# Tuning a nanobody against a SpoIIAA family protein

The target is a SpoIIAA family protein from Gammaproteobacteria.

Target sequence: MSEKTLQLPERFDFGYHSEFTEQYQARLADESVTEITLDFSRVGYLDSSALGMMVMFQKKAKSKNVPVKIKGAKDSAKDILQIANFDRLFNIV

Starting nanobody, numbered sequentially along the chain: EVQLVESGGGLVQPGGSLTLSCAASGSIALSLITAWYRQAPGKKRELVAGIFSDGSINYMDSVKGRFTISRDNAKNSVYLQMNSLRAEDTAVYYCAALYSVGGRLTVYWGQGTLVTVSS

In silico complex, binder last:
């Protein structure tokens, strides 16, 4: 189950780009993975590049028919995801 | 820090119209997204309409053709023209704006204005 969950850091910005890309590409390459969950429980900081990285991830996941969830988003991070209309792209729980 | 103040709510009969206003204490032209949300009793807050920095506009399906969002950068204000109001439009309406300050994304919320649609 932890292999299907990608834990995001407290500061999710462009500095996390390489790690985020490596982590989600590894999960999408694993044929046993049928759903990926982004865990936002630690996230307290987002920038605009993080939103772009998430859109790219969702596009790649959609091309492989892998649904994506967001869990644990709170406070400002949750508001940012909602105002950016991310509930159309991700199942936000 | 940006403060948002909504106004224009009130009681209106079905089929009626209202114009909501959202005055910003900071430059609204610098926002990445400015949006109206609403929350009816016992329901989740939902996005009603939004204006992006590039001028593109998004509406929820149930309000398309009835509501119009607009922005006046000179007055630092965002408006929601609501026509053909229905009972299901009854809610507290909130203005929200997304800014990037030093790379950090921040959403500011207003206190809300009540719209009641009742015969």
């Amino acid at each position: 189950m932890s292999e299907k969950t990608l834990q995001l850091p407290e500061r999710f910005d462009f500095g996390y780009h390489s790690e985020f890309t490596e982590q989600y590409q590894a999960r999408l390459a694993d044929e046993s993975v049928t759903e990926i969950t982004l865990d936002f429980s630690r996230v307290g900081y987002l920038d605009s590049s993080a939103l772009g990285m998430m859109v790219m991830f969702q596009k790649k996941a959609k091309s492989k028919n892998v649904p994506v969830k967001i869990k644990g988003a709170k406070d400002s991070a949750k508001d940012i995801l909602q105002i950016a209309n991310f509930d159309r792209l991700f199942n936000i729980v | 820090e940006v403060q948002l103040v909504e106004s224009g709510g009130g009681l209106v009969q079905p089929g009626g119209s209202l114009t909501l206003s959202c005055a910003a204490s900071g430059s609204i032209a610098l926002s990445l997204i400015t949006a109206w949300y609403r929350q009816a009793p016992g329901k989740k807050r939902e996005l009603v309409a939004g204006i992006f920095s590039d001028g593109s506009i998004n509406y929820m399906d149930s309000v398309k053709g009835r509501f119009t969002i607009s922005r006046d950068n000179a007055k630092n204000s965002v408006y929601l023209q609501m026509n053909s109001l229905r009972a299901e439009d009854t809610a507290v309406y909130y203005c929200a704006a997304l800014y990037s300050v030093g790379g950090r994304l921040t959403v500011y919320w207003g206190q809300g204005t009540l719209v009641t649609v009742s015969s």

Every structure and binding outcome described here is computed rather than measured.

## Round 1

Problem: The starting nanobody is our first template, the best design so far. What do G103Q and L105Y do in its CDR3 loop?

Solution: Predicted binding is reduced. In the template, Gly103 makes a backbone hydrogen bond to target Tyr45, and Leu105 nestles against target Leu46, Asp47, Ser48, Leu51 and Ile80. Both replacements are bulkier, but the variant cannot be placed reliably, so their contacts are unknown.

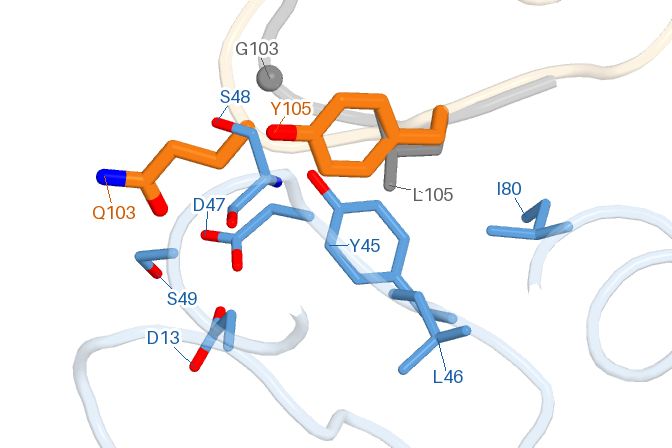
G103Q and L105Y overlaid on the template pose near target Tyr45 and Leu46, with old side chains gray, new ones orange and target residues blue. Each close-up shows one of several predicted models, with close polar atoms joined by dashes; the discussion ignores those that don't recur across predictions.

## Round 2

Problem: How does the binder respond to I33V in CDR1 and L98T in CDR3?

Solution: It underperforms in silico, with no dependable pose. The template's Ile33 and Leu98 cover a hydrophobic helical patch formed by target Ile80, Ile83 and Ala84. Shortening both and adding a hydroxyl may weaken that cover.

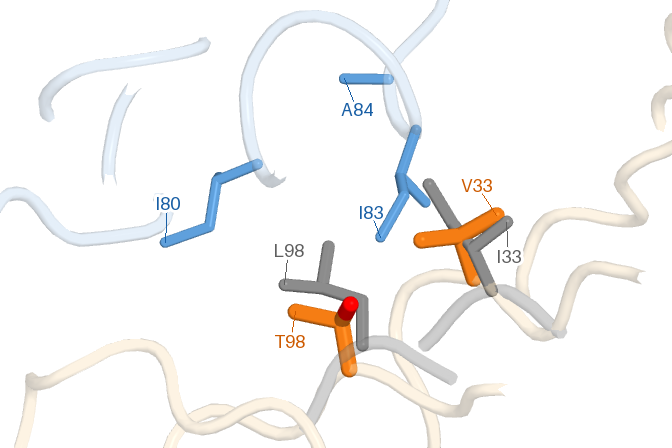
I33V and L98T beside target Ile80, Ile83 and Ala84.

## Round 3

Problem: What about G103E with L105I?

Solution: This is a poorer predicted binder, and its placement is uncertain. Glutamate brings negative charge near target Asp47, while isoleucine branches closer to the backbone than leucine. Either could disturb the loop's fit.

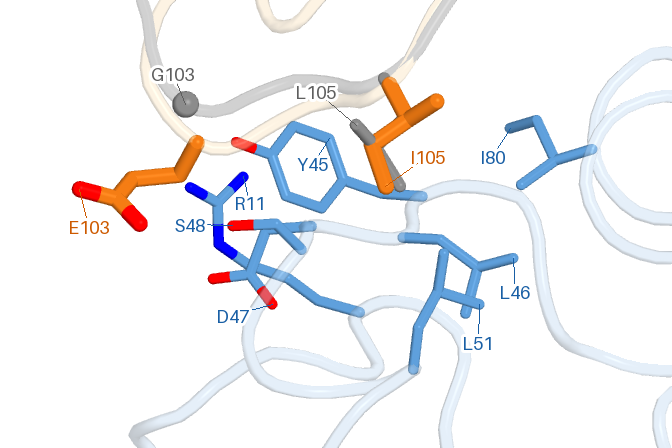
G103E and L105I overlaid on the template pose near target Tyr45, Asp47 and Leu51.

## Round 4

Problem: What happens with L105S alone?

Solution: The design is less likely to bind, by the model, and no clear pose emerges. Small, polar serine probably cannot replace leucine's packing against target Leu46, Leu51 and Ile80.

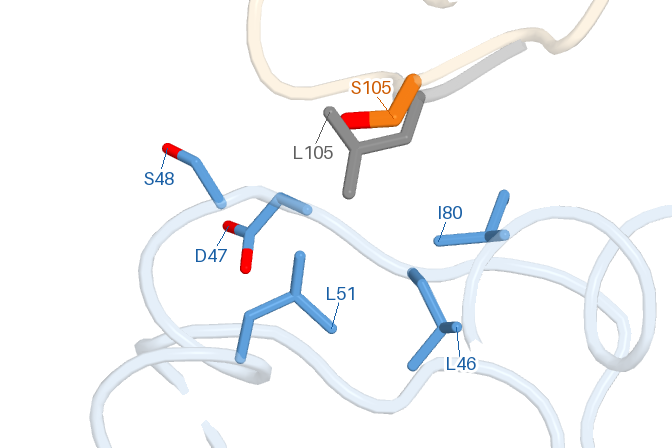
L105S overlaid on the template pose near target Leu46, Leu51 and Ile80.

## Round 5

Problem: How does the aromatic L105Y fare by itself?

Solution: It is inferior by the score, even without the G103Q of round 1. Its contacts are unresolved, but tyrosine's ring may be too large for the space leucine fills.

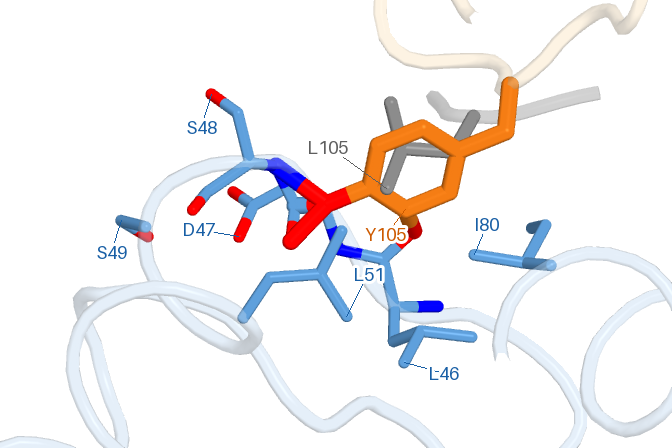
L105Y beside target Leu46, Ser48 and Ile80.

## Round 6

Problem: And the long, flexible side chain of L105R?

Solution: Predicted binding is reduced, again without a trustworthy pose. Burying a charge among the target's leucines and isoleucine is probably costly. The template keeps Leu105.

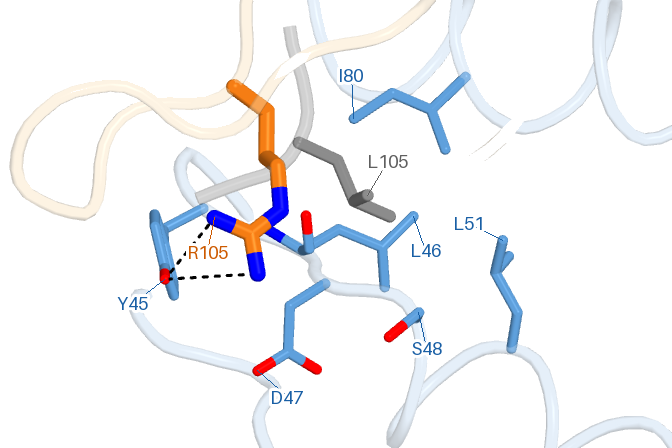
L105R beside target Leu46, Asp47 and Leu51.

## Round 7

Problem: What follows from T34A in CDR1 and F52W in CDR2?

Solution: Predicted binding is greatly improved, and this becomes the template. Binder Phe52 had no consistent contact, whereas the larger Trp52 reaches target Ala84. Binder Arg104 also gains a hydrogen bond to the backbone of target Gly44. Position 34 makes no lasting contact either way. Broader hydrophobic coverage is a plausible explanation, though neither mutation is tested alone.

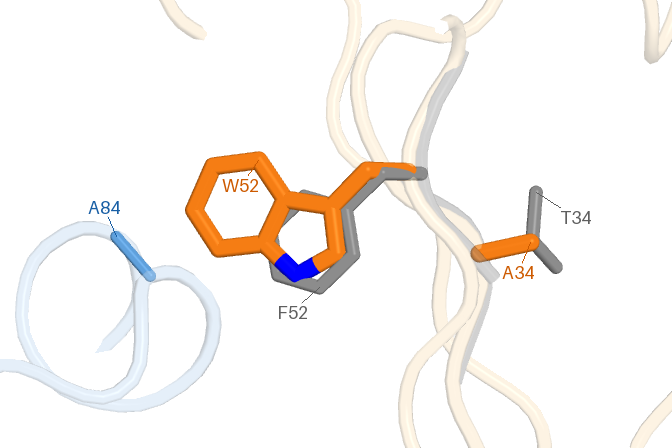
F52W and T34A with target Ala84.

## Round 8

Problem: How do two aromatic mutations, I33W and R104F, affect the template?

Solution: The variant underperforms badly in silico and has no reliable placement. Tryptophan may crowd target Ile83 and Ala84, where binder Ile33 sits. Phenylalanine lacks the side-chain donors that let arginine bond to target Gly44.

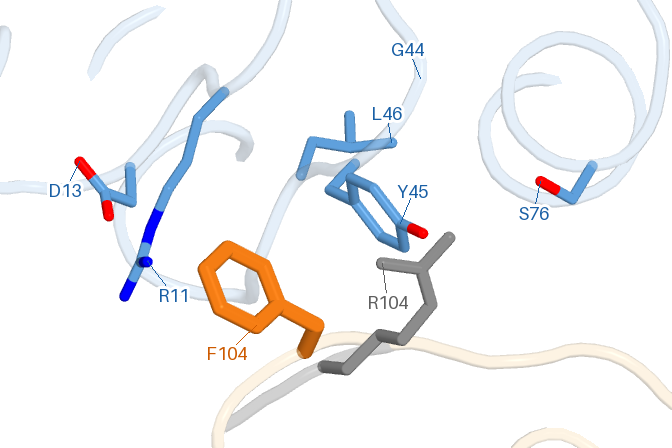
R104F near target Gly44 and Tyr45.

## Round 9

Problem: What does pairing L98I with G103E do?

Solution: It yields a much poorer predicted binder whose contacts cannot be assigned. Altered branching at binder position 98 may spoil packing on target Ile80 and Ile83, and glutamate may fit poorly where glycine skims the target.

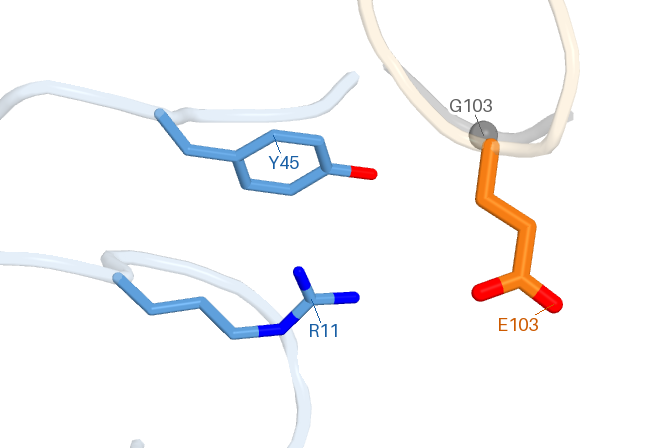
G103E near target Arg11 and Tyr45.

## Round 10

Problem: Where do L98H and R104K lead?

Solution: Predicted binding is reduced, and the nanobody shifts. Its His98 hydrogen-bonds to target Ser76 and touches Asp79 and Ile80, but leaves Ile83. Its Lys104 only grazes target Gly44, giving up arginine's bonds to Gly44 and Tyr45. New contacts, such as binder Leu32 on target Tyr45, apparently do not compensate.

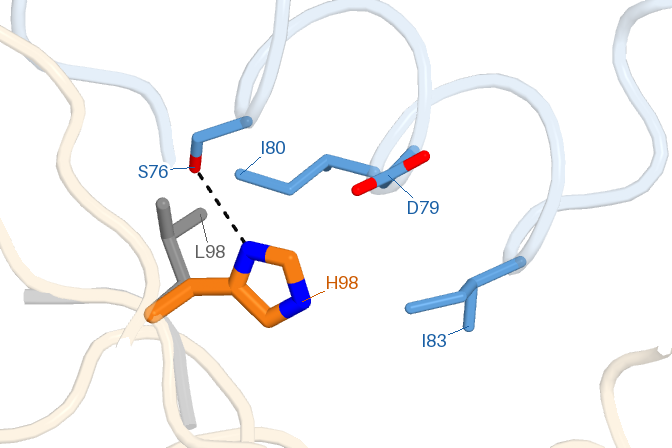
L98H near target Ser76, Asp79 and Ile80, with the old binder overlaid on the new pose.

## Round 11

Problem: What is the effect of S53R in CDR2?

Solution: It outperforms the template in silico and is carried forward. Neither serine nor arginine holds a steady contact with the target, so the contacts do not explain the gain.

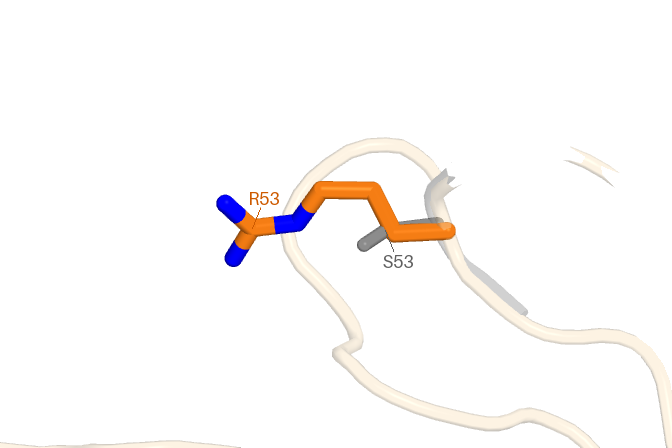
S53R, with no target residue close enough to draw.

## Round 12

Problem: What comes of I33V together with D54S in CDR2?

Solution: Predicted binding is essentially unchanged, so the template stays. The binder's shorter Val33 keeps target Ile83 but no longer reaches Ala84. Position 54 has no stable contact before or after.

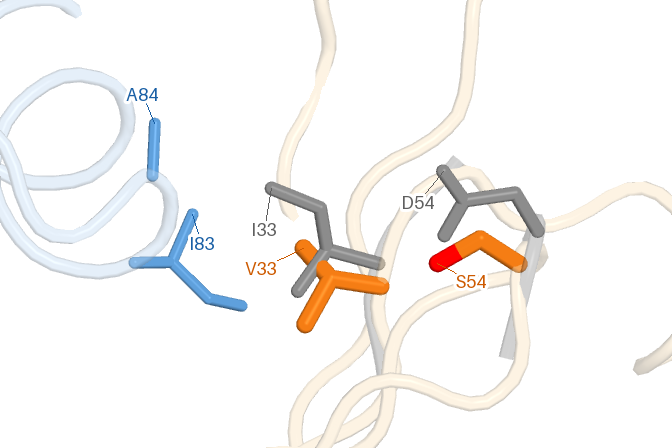
I33V and D54S with target Ile83 and Ala84.

## Round 13

Problem: How does CDR3 respond to G103V alone?

Solution: The design is less likely to bind, by the model. Glycine only brushed target residues 45 to 48, while valine rests on target Asp47 and forms a backbone hydrogen bond with Ser48. However, binder Arg104 loses its bonds to target Gly44 and Tyr45, and binder Ile33 loses target Ala84. The new contacts seem to cost more than they bring.

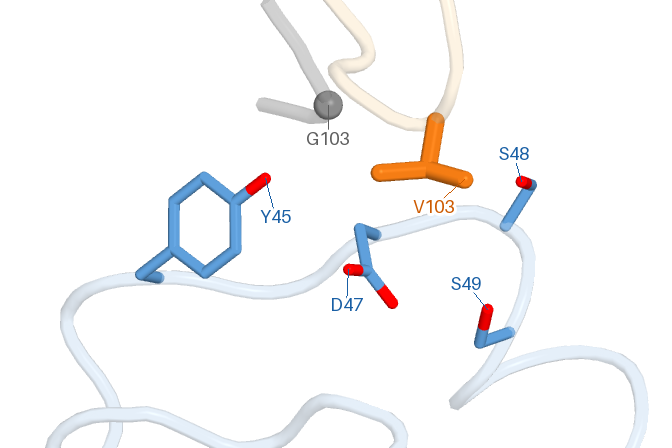
G103V beside target Tyr45, Asp47 and Ser48.

## Round 14

Problem: What about a positive charge there, with G103R?

Solution: Predicted binding is sharply reduced. Binder Arg103 touches target Phe14 and Asp47 and bonds to the Ser48 backbone. Binder Arg104 loses the same bonds as with valine, and Leu105 loses its backbone bond with target Leu46, suggesting a displaced loop.

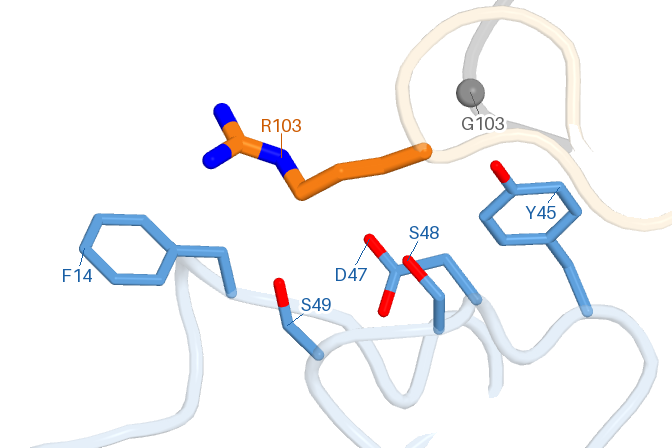
G103R beside target Phe14, Asp47 and Ser48.

## Round 15

Problem: How do S31A and I33V combine in CDR1?

Solution: The pair is inferior by the score. Binder position 31 makes no regular contact, Val33 again misses target Ala84, and binder Arg104 loses its bond to target Gly44. That lost bond might account for the difference from round 12.

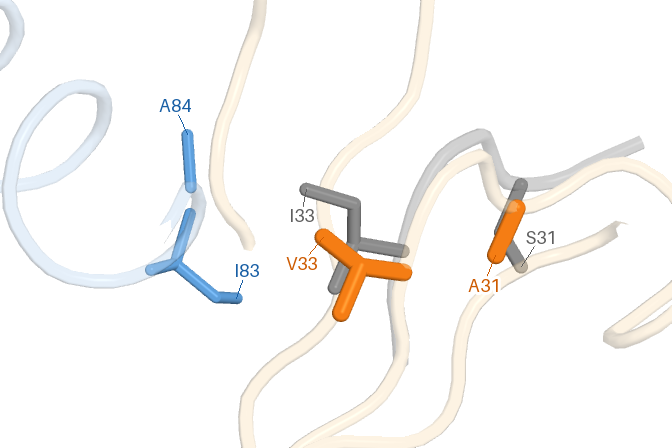
S31A and I33V with target Ile83 and Ala84.

## Round 16

Problem: What does an aromatic ring do in G103Y?

Solution: It makes a far poorer predicted binder. Binder Tyr103 lies against target Asp47 and Ser49 and bonds to the Ser48 backbone, with the same losses elsewhere as valine. Since branched, charged and aromatic replacements all fall short, glycine's small size or backbone freedom probably matters.

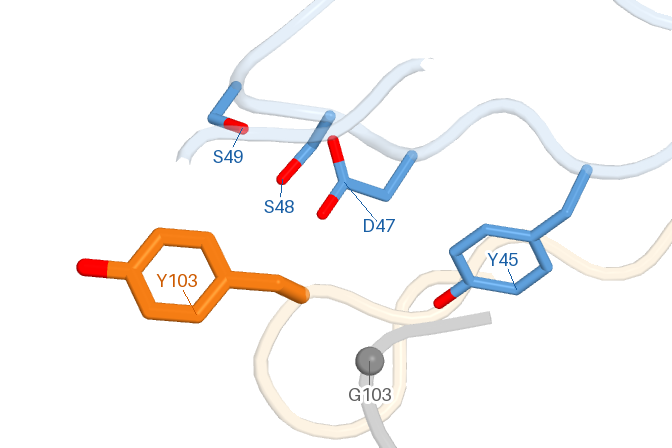
G103Y beside target Asp47, Ser48 and Ser49.

## Round 17

Problem: How do I33T in CDR1 and N58D in CDR2 fare?

Solution: The variant is far less likely to bind, by the model. Binder Thr33 hydrogen-bonds to the backbone of target Ile83 but leaves Ala84. Where binder Asn58 hardly met target Asn85, Asp58 bonds to it and forms a salt bridge with target Arg88. Meanwhile, CDR3 trades its bonds to target Gly44, Tyr45 and Leu46 for one to Ser48, which may outweigh those gains.

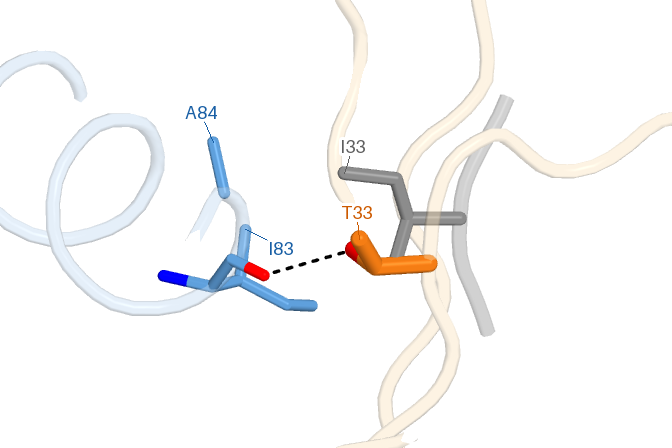
I33T beside target Ile83 and Ala84.

## Round 18

Problem: What happens when S31A is paired with D54S?

Solution: Predicted binding is improved, and both mutations join the template. Neither position contacts the target consistently, so the reason is unclear. Each appeared earlier with I33V, which hints that valine may have masked a benefit.

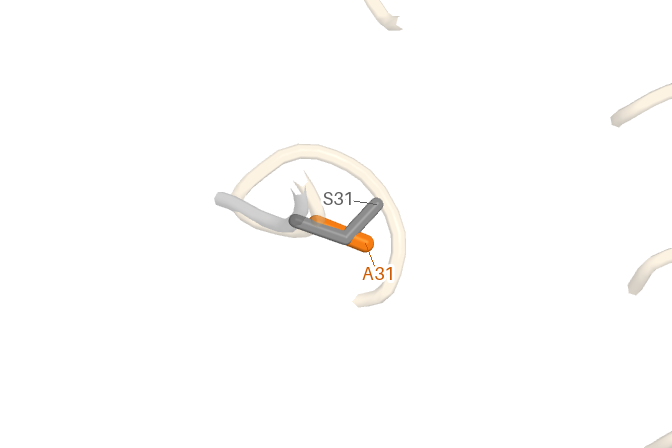
S31A, with no target residue close enough to draw.

## The final design

The best design comes from round 18 and carries S31A, T34A, F52W, S53R and D54S. It far outperforms the start in silico, with a confidently predicted interface.

Final sequence: EVQLVESGGGLVQPGGSLTLSCAASGSIALALIAAWYRQAPGKKRELVAGIWRSGSINYMDSVKGRFTISRDNAKNSVYLQMNSLRAEDTAVYYCAALYSVGGRLTVYWGQGTLVTVSS

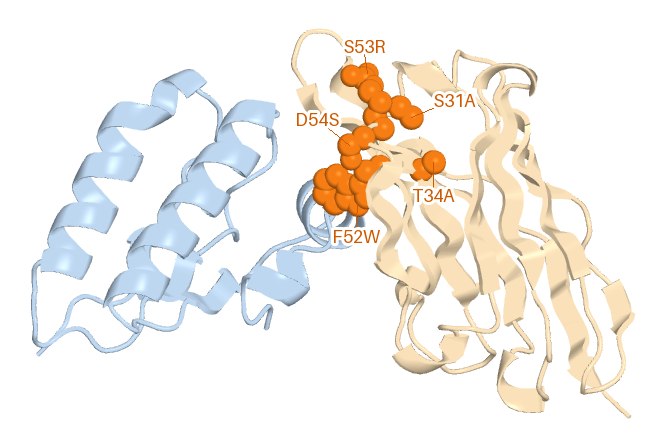
The final complex, with the target pale blue, the binder pale orange and mutated side chains as orange spheres.

## What this target wants

The predictions favor hydrophobic cover over target Ile80, Ile83 and Ala84. Binder Ile33, Ala35, Leu98 and Val107 supply it with aliphatic side chains, and the large aromatic Trp52 extends it. The framework adds polar anchors: Tyr37 hydrogen-bonds to the backbone of target Ile83, while target Asp79 takes a salt bridge from binder Arg45 and a hydrogen bond from binder Trp109.

Along the target loop from Gly44 to Asp47, the model prefers a binder with glycine at 103, arginine at 104 to bond with target Gly44 and lie against Tyr45, and leucine at 105 to fill the hydrophobic space and pair backbones with target Leu46. It also favors the design with Ala31, Ala34, Arg53 and Ser54, although these lack steady contacts.

The predictions argue against side chains at 103 and against small polar, aromatic or charged replacements at 105. Polar residues at 33 or 98 also look unfavorable, though they appear only alongside other mutations. Added contacts do not improve predicted binding here when CDR3 loses its hydrogen bonds to the target loop in exchange.